# Fitting a nanobody to the helical face of a ferritin-like protein

The site on this bacterial ferritin-like diiron domain-containing protein poses a problem of mixed chemistry. Its helices and a short loop present aromatic rings and aliphatic side chains beside polar amides, so a binder must cover greasy surface while accommodating groups that need hydrogen bonds.

Target sequence: MSKYAGTETEENLKKAFAGESQARNKYTYFASAARKNGFVQIANIFEETANQEKEHAKMWFKELLGIGTLEENLTDAAQGENI

Starting nanobody: QVQLVESGGGLVQAGGSLRLSCAASGNIFNIEAVGWYRQTPGSQRELVATILGFRGASAGNTNYVDSVKGRFTISGDNAKNTVYLQMSSLKPEDTAVYYCNLFRVGGSDFEAEVYWGQGTQVTVSS

The predicted pose of the binder on its target:
């Protein structure tokens, strides 16, 4: 059984990724609404903020992939000389 | 259904300080941005400072136009439903009518709801 699957660290990373992804999407919707109403300055701020949340979500997603890669490496090491 | 009341404007010497207040009342839930704009005669309103998310005023993202960075601070008091603009190191170029603004998105069509105060005059003498 992988020690990292279902760990509190993995769950926290999933929550962070999900939260940043939600925030990013919401900010793009807010930017669209602001732009349609002629509020270009606030629309640009929402869009820039959405891009920041996207980069944060990407960081968390990379951490999640790293956990999967570690699991693959540990599994391969346990099985590797037999394959 | 939302009312915004600004106060704290006035005449001040260059280098001085003022604190603007914007008290919000009515249906003030789910606010995506609240902030301050300013306008001089013959110009369009310029965004000065904003807080993304009214509930996040104490923890939300703050944004400033470059010309006021380091001199102005936007903050909020959720208990009083009030947003502040602390203005320091004031310059004659800061002379303008300052407007409080509240922006939110509502409804299934993501329609913008925008509210303005009546404005408060800030005059900076040299």
């Amino acid at each position: 059984m992988s020690k990292y699957a279902g760990t509190e660290t993995e769950e926290n990373l999933k929550k962070a990724f999900a939260g940043e992804s939600q925030a990013r999407n919401k900010y793009t919707y807010f930017a669209s609404a602001a732009r349609k109403n002629g509020f270009v300055q606030i629309a640009n701020i929402f869009e820039e903020t959405a891009n920041q949340e996207k980069e944060h979500a990407k960081m968390w997603f990379k951490e999640l992939l790293g956990i999967g890669t570690l699991e693959e490496n540990l599994t391969d090491a346990a099985q590797g000389e037999n394959i | 259904q939302v009312q915004l009341v600004e106060s704290g404007g006035g005449l001040v010497q260059a280098g001085g300080s003022l604190r603007l207040s914007c008290a919000a009342s009515g249906n003030i839930f789910n606010i995506e941005a609240v902030g301050w704009y300013r306008q001089t005669p013959g110009s369009q309103r310029e965004l000065v400072a904003t807080i993304l998310g009214f509930r996040g005023a104490s923890a939300g993202n703050t944004n400033y136009v470059d010309s006021v960075k380091g001199r102005f601070t936007i903050s909020g008091d959720n208990a009083k439903n009030t947003v502040y603009l602390q203005m320091s190191s004031l310059k004659p170029e800061d002379t303008a009518v300052y407007y409080c603004n509240l922006f939110r998105v509502g409804g299934s069509d993501f329609e913008a709801e925008v509210y303005w105060g009546q404005g408060t005059q800030v005059t900076v003498s040299s």

Numbering runs sequentially along each chain, without an antibody scheme. All structures and binding effects here come from computational prediction, not from experiment. Each candidate is built from and compared with the working design, the best so far. Mutations are always in the nanobody.

## Candidate 1

Ala33Tyr, Asn101Thr, Phe110Ser and Ala112Ser together rank lower than the start. In CDR1, Tyr33 extends alanine's contact with target Ile42 to Ile45 and Phe46. However, Ser110 gives up target Tyr29, the pose shifts, and framework Leu47 loses its backbone hydrogen bond to target Gln41. No single mutation can be blamed.

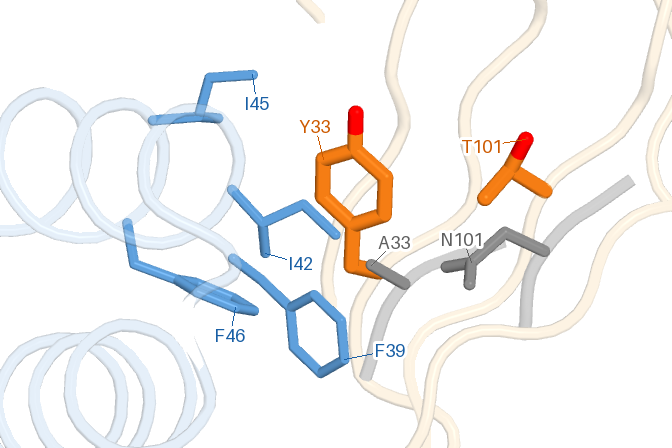
Ala33Tyr and Asn101Thr near target Phe39, Ile42, Ile45 and Phe46, with old side chains gray, new ones orange and target residues blue. The close-ups each come from a single predicted structure, whose polar contacts are dashed; the text counts only contacts that most of the models share.

## Candidate 2

Asn101His is predicted to weaken binding. This CDR3 asparagine only grazes target Phe39; histidine meets Ile42 instead, while the binder's Phe103 loses target Ala33. A polar ring may fit poorly here.

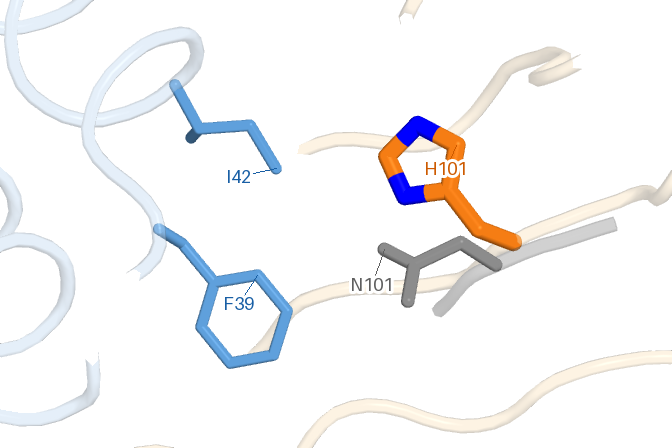
Asn101His beside target Phe39 and Ile42.

## Candidate 3

Val114Asp ranks lower. Like valine, this CDR3 aspartate lies against target Phe39, but framework Trp116 loses that ring. Shielding a carboxylate from water against an aromatic surface is probably costly.

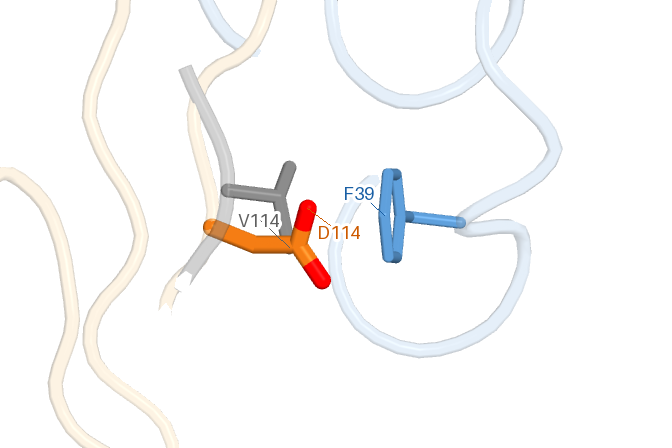
Val114Asp beside target Phe39.

## Candidate 4

Ala33Glu, Leu52Thr, Phe110Tyr and Val114Ile rank far lower, and no reliable binding geometry emerges. Glu33 brings charge to a position facing target Ile42, and Thr52 shortens the CDR2 leucine covering target Ile45, Phe46 and Thr49. Both are plausible causes.

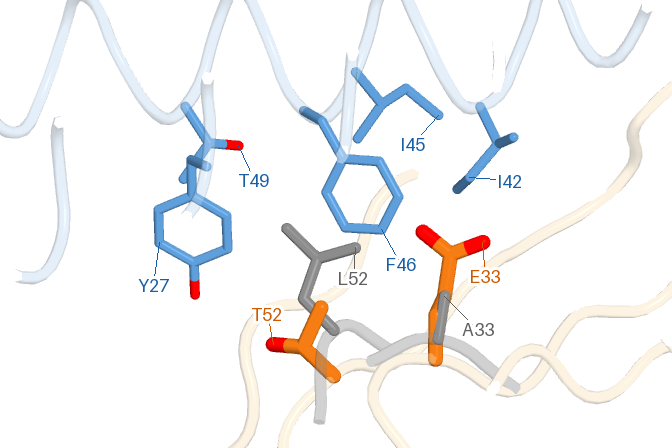
Leu52Thr and Ala33Glu overlaid on the earlier pose, near target Ile42, Ile45, Phe46 and Thr49.

## Candidate 5

With Ala112Glu, binding is predicted to weaken. The CDR3 glutamate keeps alanine's contact with target Asn37 and adds a hydrogen bond to it. The contacts do not explain the drop, though such a bond need not repay the cost of displacing water.

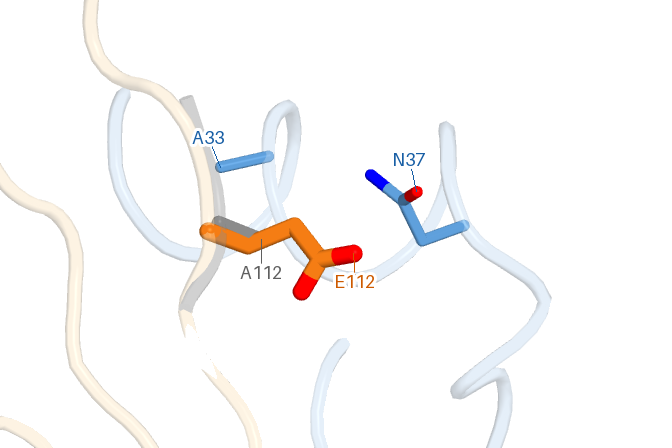
Ala112Glu beside target Ala33 and Asn37.

## Candidate 6

Val105Ser ranks lower. Both side chains touch target Phe30 from CDR3, but a small hydroxyl group presumably complements the ring less well than valine's methyl groups.

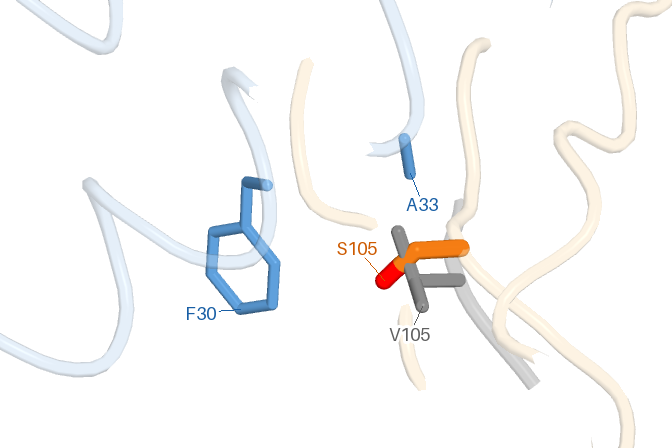
Val105Ser beside target Phe30 and Ala33.

## Candidate 7

Ala33Arg, Asn101Lys, Val105Gly and Phe110Met rank far lower and cannot be placed confidently on the target. Charges arrive where the binder faced target Ile42 and Phe39, and the side chain covering Phe30 disappears, all of which could hurt.

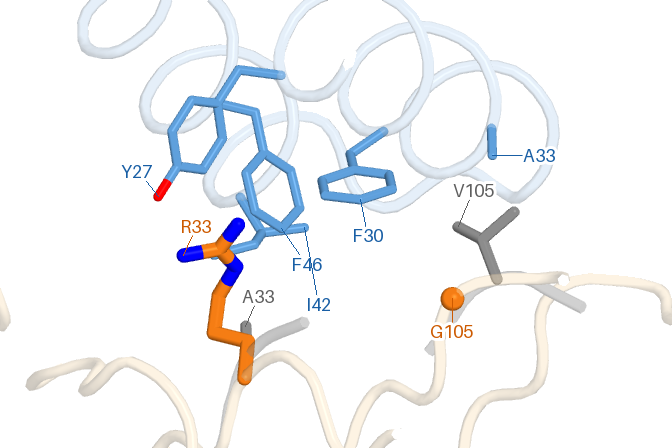
Ala33Arg and Val105Gly overlaid on the earlier pose, near target Phe30, Ile42 and Phe46.

## Candidate 8

Glu32Arg, Ala33Leu, Thr50Ser and Gly106Ser are predicted to strengthen binding, and all enter the working design. Leu33 spans target Ile42, Ile45 and Phe46, where alanine reached only Ile42. Arg32 keeps glutamate's contacts with target Phe30 and Phe46. Ser50 leaves target Ile42 and just brushes Ile45, while position 106 remains without a lasting contact. The binder's Phe103 also gains target Phe39 and Ile42. Fuller hydrophobic packing is an attractive explanation, although no mutation is isolated.

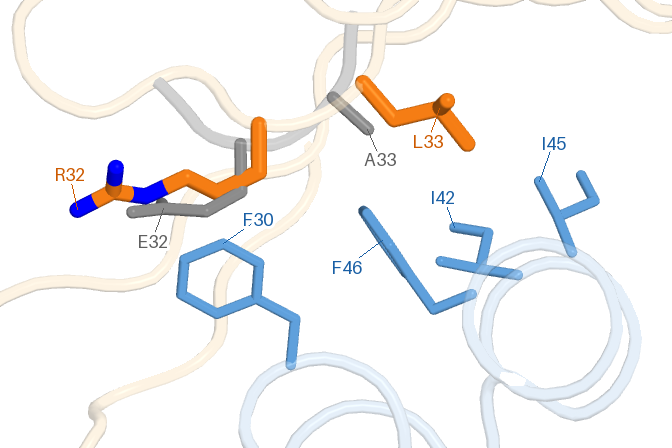
Ala33Leu and Glu32Arg near target Phe30, Ile42, Ile45 and Phe46.

## Candidate 9

Val114Asp, now on the new working design, ranks far lower. Valine rested against target Phe39; with aspartate, no dependable pose is found. The repeated loss suggests that a carboxylate is unwelcome here.

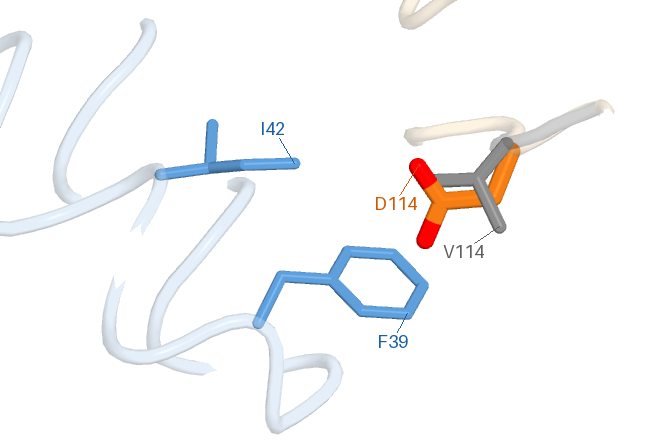
Val114Asp overlaid on the earlier pose, near target Phe39 and Ile42.

## Candidate 10

Combining Arg32Gln, Leu33Asp, Phe103Gly and Val105Thr is predicted to weaken binding greatly, leaving the pose uncertain. Gly103 removes the ring touching target Ala34, Phe39, Ile42 and Phe46, and Asp33 puts charge where leucine covered hydrophobic surface. Either could suffice.

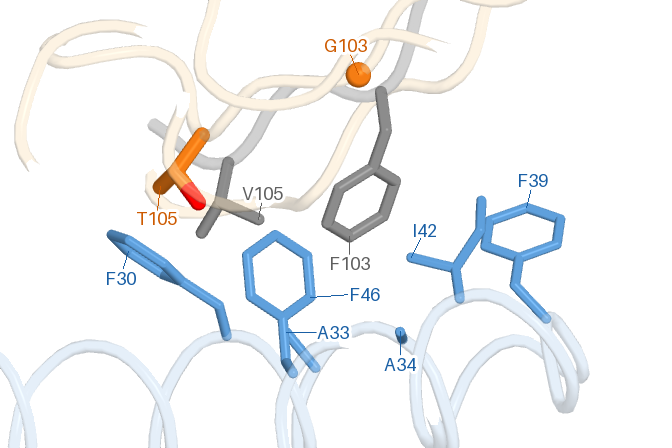
Val105Thr and Phe103Gly overlaid on the earlier pose, near target Phe30, Ala34, Phe39, Ile42 and Phe46.

## Candidate 11

Arg32Asn, Ser50Asp, Leu52Phe and Val105Phe rank far lower, again without a trustworthy complex. Larger rings may crowd the spots where Leu52 met target Tyr27 and Phe46 and Val105 met target Phe30 and Ala33. Asp50 may also suit nearby target Ile45 poorly.

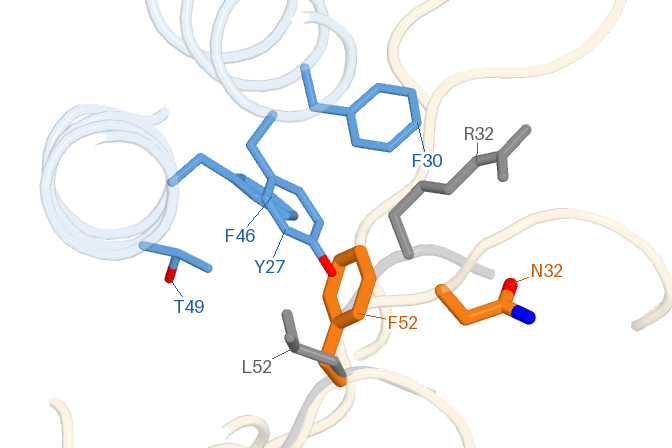
Leu52Phe and Arg32Asn overlaid on the earlier pose, near target Tyr27, Phe30 and Phe46.

## Candidate 12

Val114Met leaves the ranking essentially unchanged. Methionine keeps target Phe39 and reaches on to Ile42, but the extra contact brings no clear benefit, so valine stays.

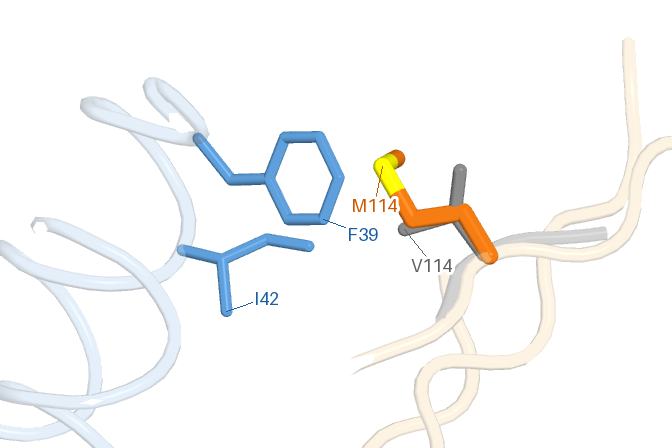
Val114Met beside target Phe39 and Ile42.

## Candidate 13

Val114Arg also ranks about level and is not adopted. It preserves the contact with target Phe39, so this position can tolerate charge. Unlike aspartate, arginine may offer a hydrocarbon stem to the ring while keeping its tip in water.

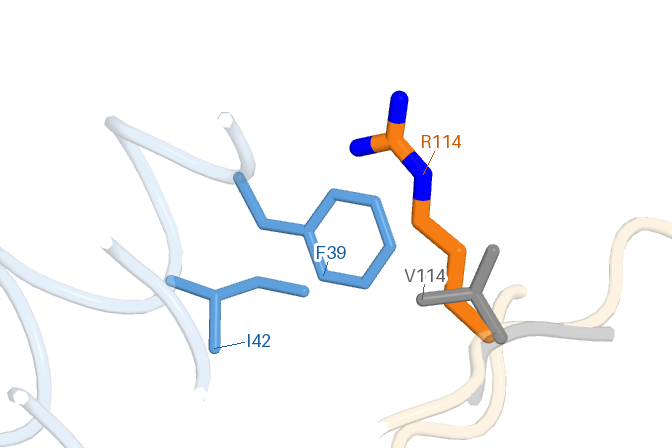
Val114Arg beside target Phe39 and Ile42.

## Candidate 14

Leu33Met, Leu52Val, Asn101Phe and Phe103Leu make little difference to predicted binding and are not kept. Met33 reproduces leucine's contacts, Val52 adds target Thr49, and Phe101 settles against target Ile42. Leu103 retains target Ile42 and Phe46 but loses Ala34 and Phe39. All the new side chains are nonpolar, and their gains and losses may cancel.

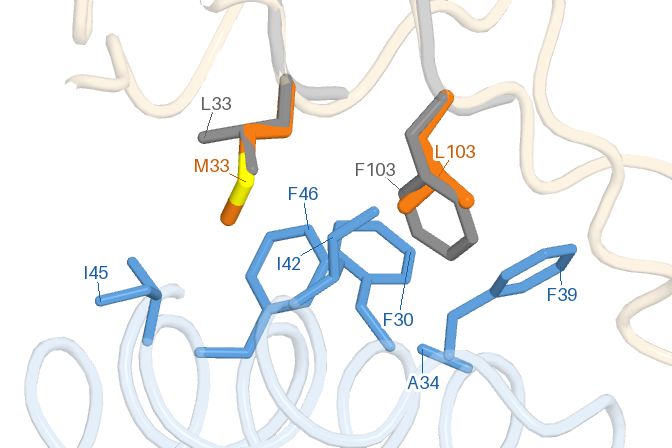
Phe103Leu and Leu33Met near target Ala34, Phe39, Ile42, Ile45 and Phe46.

## Candidate 15

Arg32His, Leu33Gly, Leu52Ile and Phe110Trp rank far lower. Gly33 abandons target Ile42, Ile45 and Phe46, and His32 also loses Phe46. Ile52 adds target Ile45 and Thr49, and Trp110 keeps Tyr29, but these apparently cannot make up for the thinner CDR1 packing.

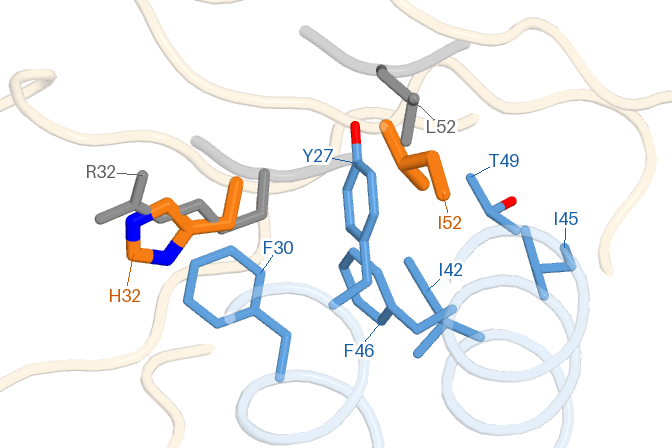
Leu52Ile and Arg32His near target Tyr27, Phe30, Ile45, Phe46 and Thr49.

## Candidate 16

Asn101Ile is predicted to strengthen binding and joins the working design. Asparagine only skimmed target Ile42, whereas isoleucine rests against Phe39. Elsewhere, the binder's Leu52 regains target Thr49 and Asn63 regains Ile45. An aliphatic side chain probably suits this greasy neighborhood better than an amide or histidine's polar ring.

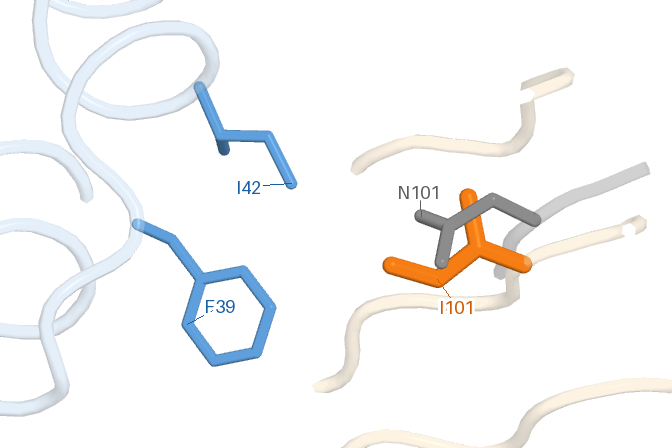
Asn101Ile beside target Phe39 and Ile42.

## Candidate 17

Ile101Val ranks about the same, so isoleucine remains. The shorter valine makes no consistent target contact, suggesting that nonpolar, branched character matters more here than touching target Phe39.

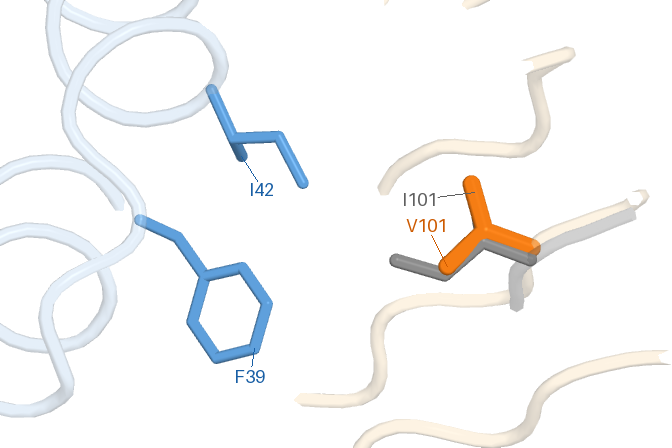
Ile101Val beside target Phe39 and Ile42.

## Candidate 18

Leu33Val, Leu52Tyr, Phe103Tyr and Val114Ile are predicted to weaken binding substantially. Tyr52 forms a hydrogen bond to target Thr49, and Tyr103 bonds to the backbone of target Phe30 and Ala34. Yet Val33 loses target Ile42 and Ile45, and the binder's Ile101 and Trp116 both leave target Phe39. The new bonds seem not to offset the lost packing.

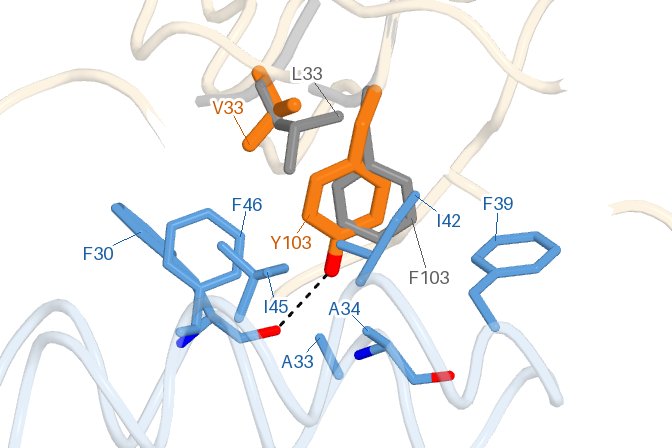
Phe103Tyr and Leu33Val near target Phe30, Ala34, Ile42, Ile45 and Phe46.

## What this target wants from a binder

The best design is candidate 16, carrying Glu32Arg, Ala33Leu, Thr50Ser, Asn101Ile and Gly106Ser. It ranks far higher than the start, with moderate confidence in its predicted interface.

Final nanobody: QVQLVESGGGLVQAGGSLRLSCAASGNIFNIRLVGWYRQTPGSQRELVASILGFRGASAGNTNYVDSVKGRFTISGDNAKNTVYLQMSSLKPEDTAVYYCILFRVSGSDFEAEVYWGQGTQVTVSS

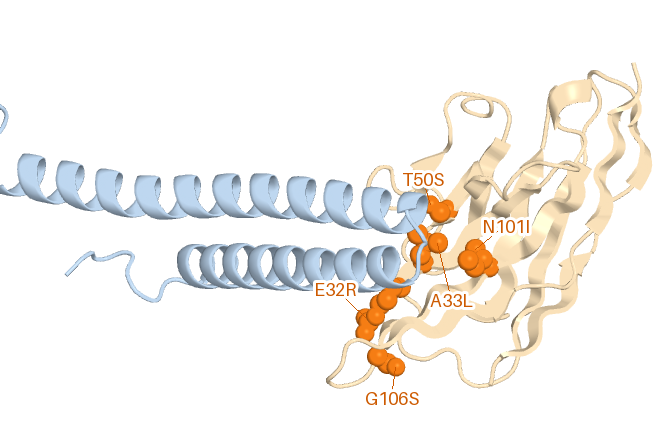
The final complex, with the target pale blue, the binder pale orange and side chains that differ from the start as orange spheres.

The predictions favor nonpolar coverage of target Phe30, Phe39, Ile42, Ile45 and Phe46. The binder's Leu33 and Phe103 form the center of that coverage, flanked by Arg32 and Leu52. Medium to large hydrophobic side chains appear to suit positions 33, 52 and 103, although the evidence comes from combined mutations.

Single mutations favor isoleucine or valine at 101, valine over serine at 105, and alanine over glutamate at 112. Position 114 accepts valine, methionine or arginine. Around the edge, the binder's Phe110 meets target Tyr29, while framework Leu47, Asn63 and Trp116 engage target Gln41, Ile45 and Phe39, respectively.

The predictions argue against aspartate at 114 and histidine at 101 and, less directly, against charge or glycine at 33 and aromatic rings at 52. They give no reason to trade hydrophobic fit for extra hydrogen bonds.